A nanobody against eukaryotic translation initiation factor 5B

The target was eukaryotic translation initiation factor 5B, possibly a single domain of it, with this sequence: MKAEVAQELKSALSSIRLQERGVFVQASTLGSLEALLEFLRTSSIPYSGIRIGPVVKRDVMKASVMLEHDSQYAVILAFDVKIERDAQDMADHMGVKIFHAN

The binder was a nanobody, which started as: EVQLVESGGGVVQPGGSLRLSCAASGSIFSLFTVAWYRQAPGKQRELVALINILGGTRSADSVKGRFTISRVNAKDTVYLQMNSLRPEDTALYYCYMARFSSSGPRHYWGQGTLVTVSS

Predicted structure:
Amino acid sequence: MKAEVAQELKSALSSIRLQERGVFVQASTLGSLEALLEFLRTSSIPYSGIRIGPVVKRDVMKASVMLEHDSQYAVILAFDVKIERDAQDMADHMGVKIFHAN
Amino acid sequence: EVQLVESGGGVVQPGGSLRLSCAASGSIFSLFTVAWYRQAPGKQRELVALINILGGTRSADSVKGRFTISRVNAKDTVYLQMNSLRPEDTALYYCYMARFSSSGPRHYWGQGTLVTVSS
């Protein structure tokens, strides 16, 4: 059951079209993620990465790629997820901006 | 809750300029996508210009090069600088703000400020 649910979530996430350059987006559920992505589309904010779960150092490293491409998009939009302290510290050090909202 | 107060509308000759302002209260302004819409008599409300939380902007083709949207987050205020005004820009201009929240998108509209471009 857990493995089957995990595979269905991964399949749903992989079907979401991503832009080559854009912000990284994280939410706590697939439903809230999809709603947030629609809000970003209407706000003309492109997104290049998505994930369900708390913000960890690896997420910051992925978002940091934009620093060398289009620094305005070196951003993580984190909705209703926790941000690990070492991830926040790394983001501050690297210049990745985290917008956190609930 | 969030209240939006527009100002700066008025009557101006063709070729003239106006600066619209919209001040927000009651929420964290920097987390908002902000826009100006307009509605002329007998027409549908249309987007004029938008500025997102990253500072990126989008404008209607009819106003590109003439109108500039900007925001000053420290003052909770968005501006629309309107230059080279034409009679077809005559409309009621509405400030609009939106943000994402736990219960879905939240939308806020001002009551509008009238812009009349005529000789």

The site combined a helical face of the target, including A35, L36, E38, F39, T42 and S43, with loop residues S44, I45 and Y73 and strand residues V75, F79 and F99. Both chains are numbered sequentially, without antibody numbering. All structures and outcomes here were computed, and none was tested experimentally.

At the start, the binder's T33 in CDR1 and N52 and R58 in CDR2 hydrogen-bonded to the target's S43 and S44 region. Its I53 and L54 lay against the target's I45 and F99, and its F100, in CDR3, met the helical face. Each trial placed substitutions in the best design so far.

The first trial, L31Y+N52V, sent predicted binding downward. The binder's N52 had hydrogen-bonded to the backbone of the target's S43 and S44, which a valine side chain cannot do. The pose shifted, V52 settled against the target's Q72, and Y31 found no stable partner. New hydrogen bonds elsewhere evidently did not compensate.

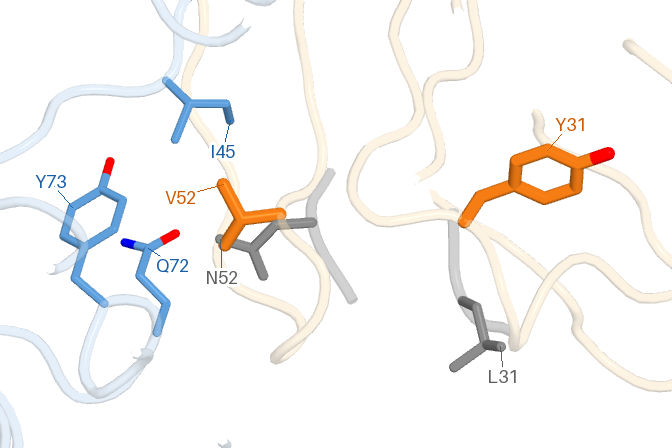
N52V and L31Y near the target's I45, Q72 and Y73, with the old binder laid onto the new pose, old side chains in gray, new ones in orange and target residues in blue. Dashes in these pictures mark polar contacts in a single prediction; the text goes by what most predictions agree on, which may be fewer bonds.

With L31E+L50A+R58T+R99Y, the complex was predicted to be far less tight than with the starting design, and the binder could not be placed reliably. Its L50 had rested on the target's S43, and its R58 had hydrogen-bonded to S44. Shorter side chains may have fallen out of reach, but no single substitution could be blamed.

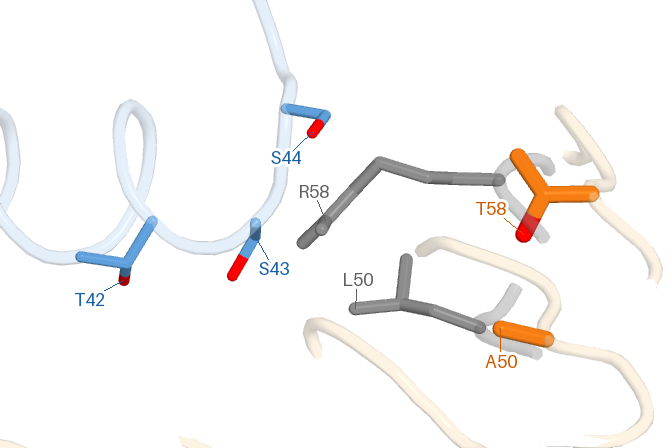
R58T and L50A beside the target's T42, S43 and S44.

According to the prediction, T33G+L54F+F100V+S102T made the binder much worse at holding the target. No dependable pose emerged. Glycine removed the side chain that had bonded to the target's S43, while phenylalanine may have crowded the space that leucine had occupied among the target's I45, Y73, V75 and F99.

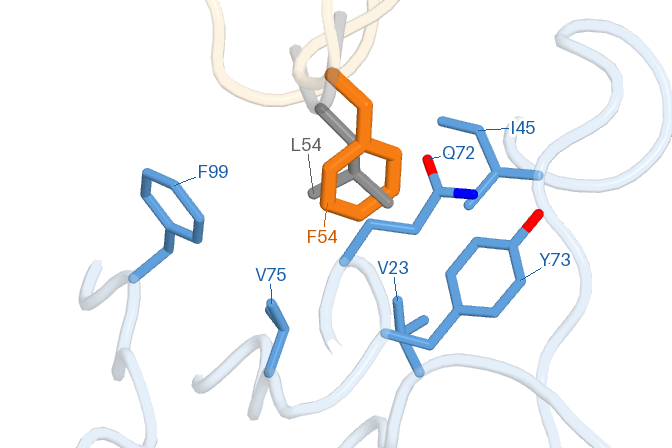
L54F among the target's I45, Y73, V75 and F99.

The L50Y+S102N variant was predicted to bind less strongly. The binder's Y50 did not keep leucine's contact with the target's S43, and its T33 lost the hydrogen bond there, perhaps because the bulky ring disturbed its neighbors. Asparagine at binder position 102, like serine, only grazed the target's F79.

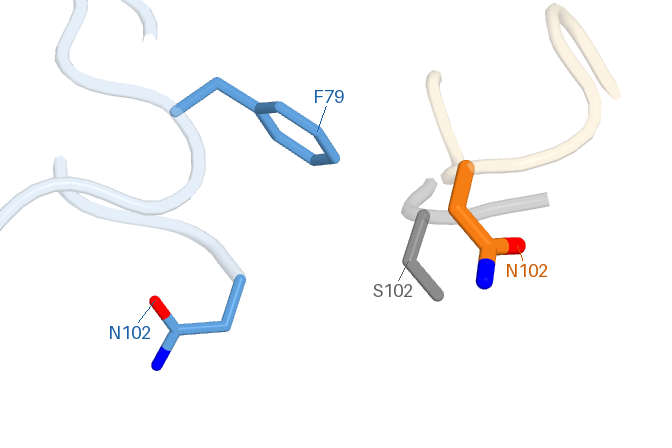
S102N near the target's F79 and N102.

After F100S, the binder was expected to bind far more loosely, and its position became uncertain. The phenylalanine had covered the target's A35, L36, F39 and F79. This substitution came alone, and it suggested that a small polar side chain was a poor match for that greasy patch.

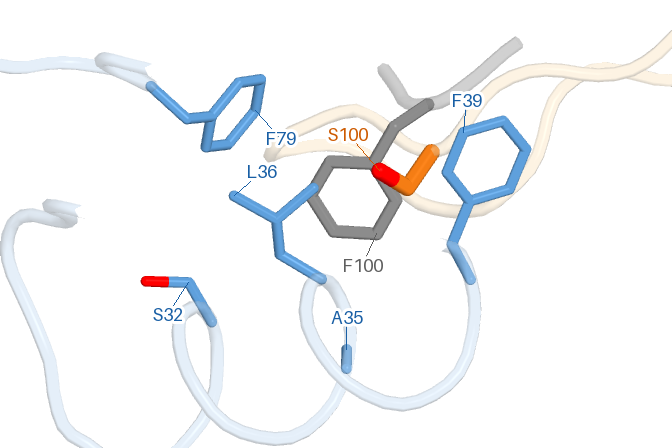
F100S, laid onto the earlier design's pose, by the target's A35, L36, F39 and F79.

L31M+A98V was a predicted gain for binding, and became the best design so far. In CDR3, alanine had scarcely reached the target's F39, whereas valine sat against both F39 and T42. The binder's I53 and P105 also closed onto F39, while its M31 only brushed it. Better burial of that aromatic ring plausibly outweighed a lost hydrogen bond from the binder's N52 to the target's S44, though the credit belonged to the pair.

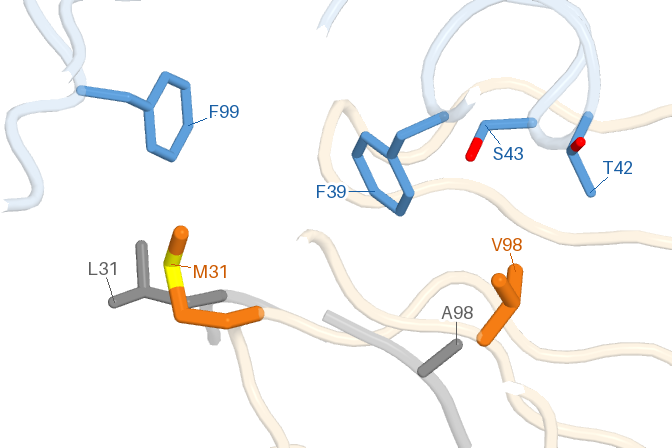
A98V and L31M near the target's F39, T42, S43 and F99.

For I53T+G56P+R99Y+P105E, predicted binding fell steeply, leaving no trustworthy pose. The binder's I53 had lain on the target's F39 and I45, and its P105 on E38 and F39. Both became more polar, and glutamate may have repelled the target's E38. Proline at binder position 56 could also have strained CDR2.

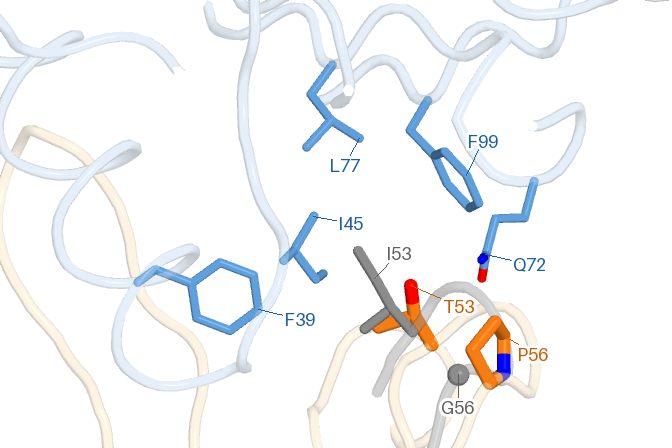
I53T and G56P, laid onto the earlier design's pose, near the target's F39, I45 and F99.

The L50Q+F100V complex was modelled as less tight than that of the best design so far. The binder's V100 reached the same target residues as phenylalanine, and Q50, like leucine, made only glancing contact. The cost may have lain elsewhere, since the binder's L54, V98 and P105 slipped off the target's F99, T42 and E38, respectively.

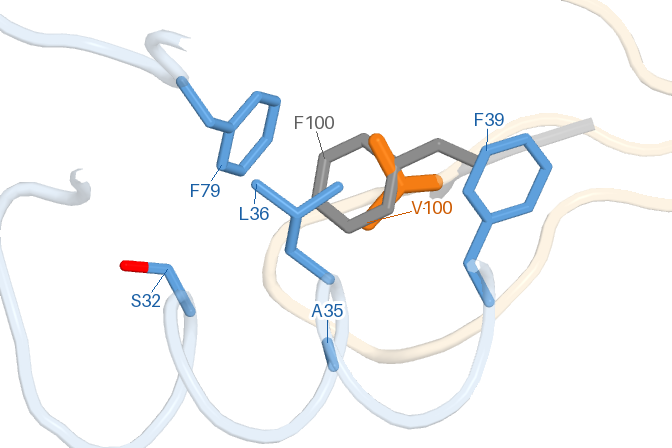
F100V facing the target's A35, L36, F39 and F79.

By the prediction, F100P made the binder better at holding the target, and it was carried forward. Proline kept the contact with the target's F39 but gave up A35, L36 and F79, so the contacts did not explain the gain. One possibility is that proline, nonpolar where serine was not, also stiffened CDR3 in a useful shape.

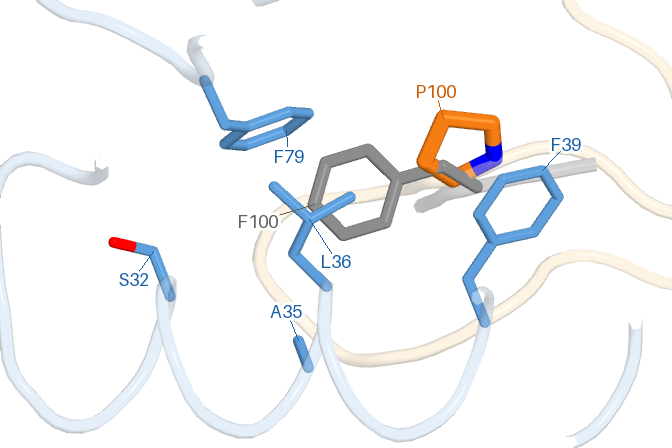
F100P by the target's A35, L36, F39 and F79.

The V34A variant was predicted to bind more weakly. Neither side chain at this CDR1 position touched the target consistently. The binder's S102 lost its hold on the target's F79, although other contacts appeared. Valine may have supported the loops from inside the nanobody, making the effect indirect.

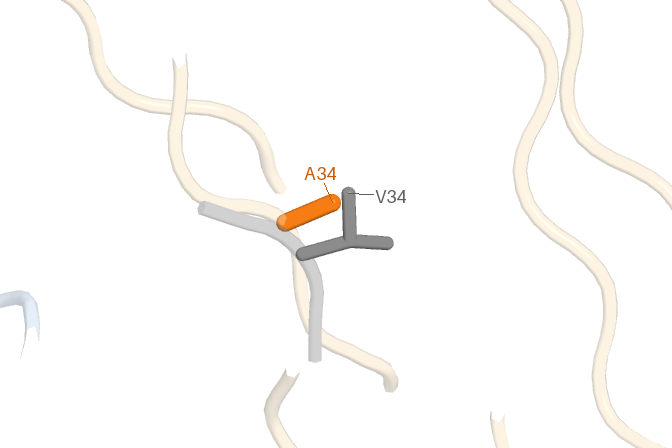
V34A in the binder, with no target residue close enough to be drawn.

After I28D+F32L+R99E+S101G, the binder was expected to bind tighter, and all four substitutions were kept. Binder positions 28 and 32 remained without steady contact, while 99 still just skimmed the target's F39, and 101 its A35 and F79. The contacts offered no explanation, though a change in loop shape was conceivable.

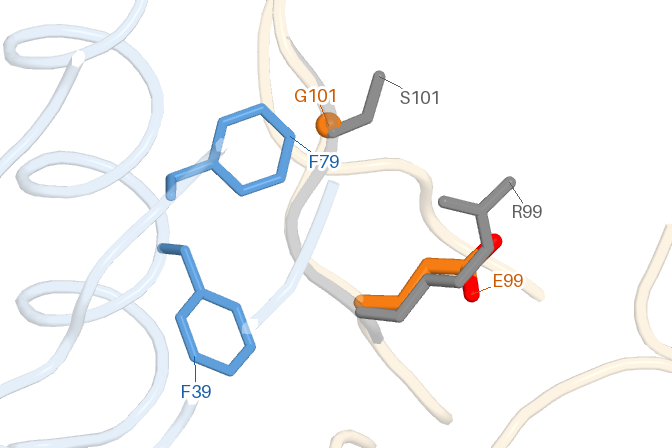
S101G and R99E near the target's F39 and F79.

I53T+S102R+G104E+P105Y was a large predicted loss, with no reliable placement of the binder. Threonine again replaced the isoleucine, which by then touched the target's F39, I45 and F99. Meanwhile, larger CDR3 side chains went where small ones had fitted near the target's A35, E38, F39 and F79, so crowding was another candidate.

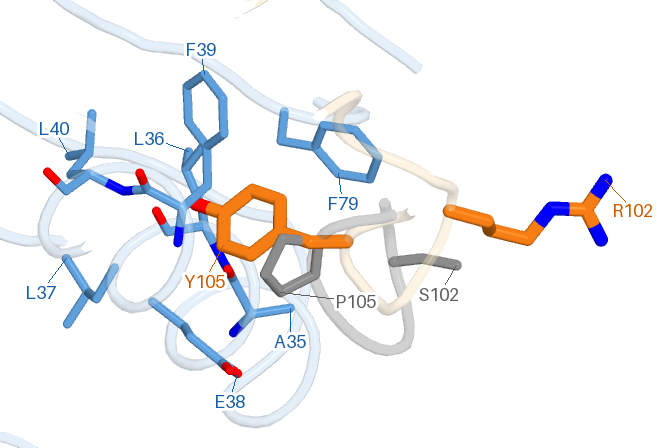
P105Y and S102R, laid onto the earlier design's pose, near the target's E38, F39 and F79.

R58K+H107E left predicted binding about level and was not adopted. Lysine, also long and a hydrogen-bond donor, preserved arginine's bond to the target's S44. Binder position 107 had no lasting contact before or after.

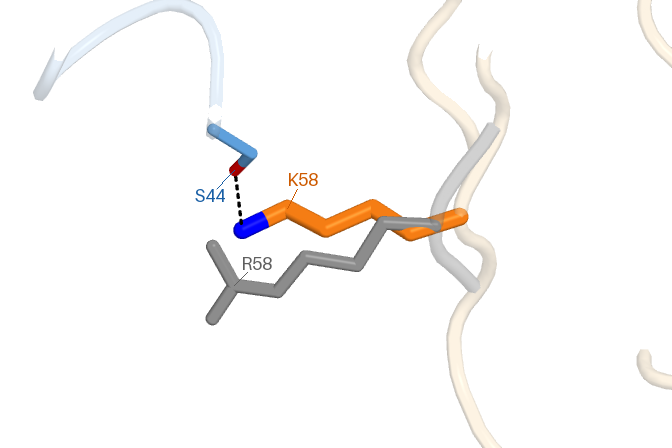
R58K beside the target's S44.

With T33N+N52F+L54S+G104I, the modelled complex was far weaker than that of the best design so far, and its arrangement was uncertain. The binder's T33 and N52 had both hydrogen-bonded to the target's S43, and its L54 had covered the nonpolar patch around I45 and V75. Putting a ring at a polar contact and a hydroxyl at a greasy one plausibly undermined both.

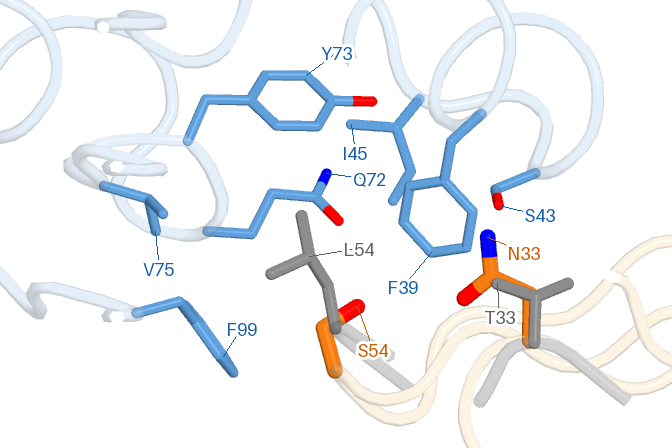
T33N and L54S, laid onto the earlier design's pose, near the target's S43, I45, Y73 and V75.

According to the prediction, P105R left the binder much less able to hold the target. Yet arginine kept proline's contacts with the target's E38 and F39, and added a salt bridge to E38 and a hydrogen bond to T42. The binder's V98, however, lost T42. Perhaps proline's rigidity and compact fit were worth more than polar bonds, which must compete with water.

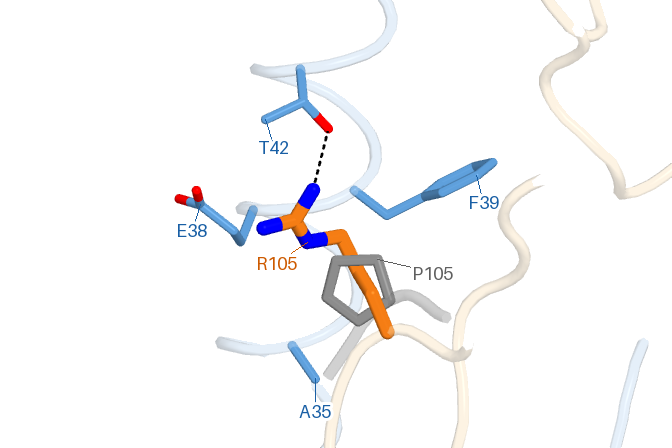
P105R against the target's A35, E38, F39 and T42.

The R58K+E99K variant was predicted to bind about as strongly, and was set aside. This time the binder's K58 merely grazed the target's S44, and K99, like glutamate, hardly met F39. Neither that hydrogen bond nor the sign of the charge at binder position 99 seemed decisive.

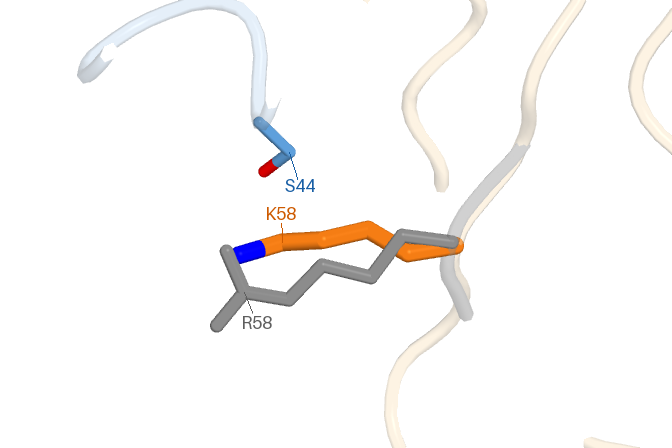
R58K near the target's S44.

After M31L+L50T+I53V+S102A, the binder was expected to bind much more loosely. Its L31 still lay on the target's F99, but V53 kept only I45, losing F39 and F99. Its A102 touched the target's F79 more lightly than serine had, and T50 lost leucine's faint contacts. The shorter side chains may together have left the interface underfilled.

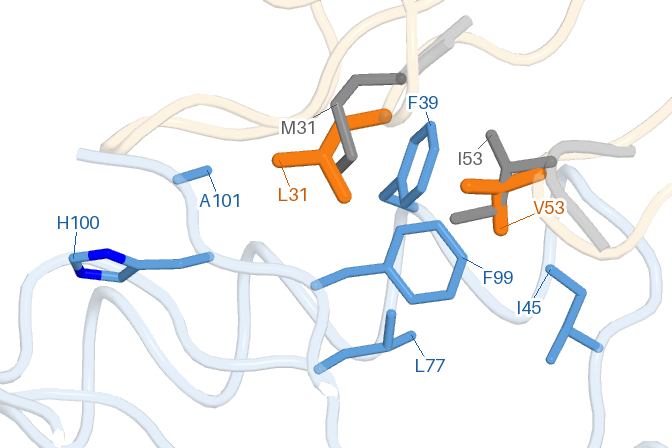
M31L and I53V near the target's F39, I45, F99 and A101.

N52V+P100W was a heavy predicted loss and gave no credible pose. Valine could not replace asparagine's hydrogen bond to the backbone of the target's S43, and tryptophan put a bulky ring where proline had met F39. Either change, or both, could have been responsible.

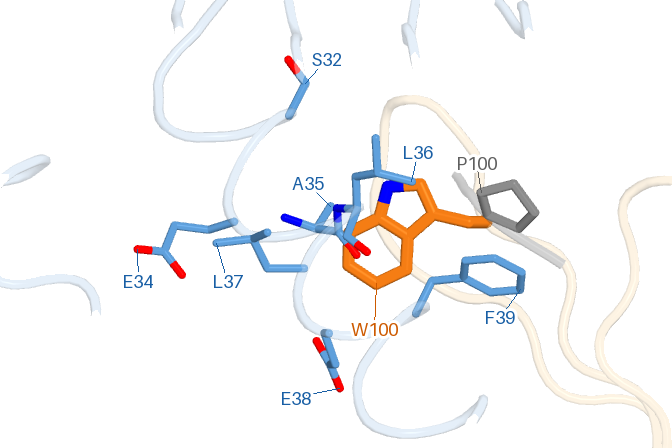
P100W, laid onto the earlier design's pose, by the target's A35, L36, E38 and F39.

The best design overall carried I28D+L31M+F32L+A98V+R99E+F100P+S101G. It was predicted to bind far better than the start, with a confidently modelled interface, and its sequence was: EVQLVESGGGVVQPGGSLRLSCAASGSDFSMLTVAWYRQAPGKQRELVALINILGGTRSADSVKGRFTISRVNAKDTVYLQMNSLRPEDTALYYCYMVEPGSSGPRHYWGQGTLVTVSS

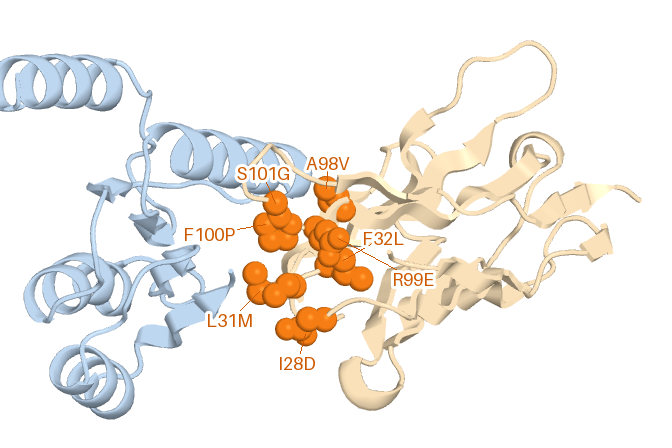
The final complex, with the target in pale blue, the binder in pale orange and side chains that differ from the start as orange spheres.

Taken together, the predictions favored compact nonpolar side chains around the target's F39: valine at binder position 98 and proline at 100 and 105. They favored keeping the binder's I53 and L54 on the target's I45 and F99, with M31 alongside and a small S102 against F79. The target's S43 appeared to want hydrogen-bonding partners, supplied by the binder's T33 and N52, while either arginine or lysine served at binder position 58, near the target's S44. Much of this rested on grouped substitutions. The clearest things to avoid, each tried alone, were serine at binder position 100, arginine at 105 despite its salt bridge, and alanine at 34, even though that position lay outside the interface.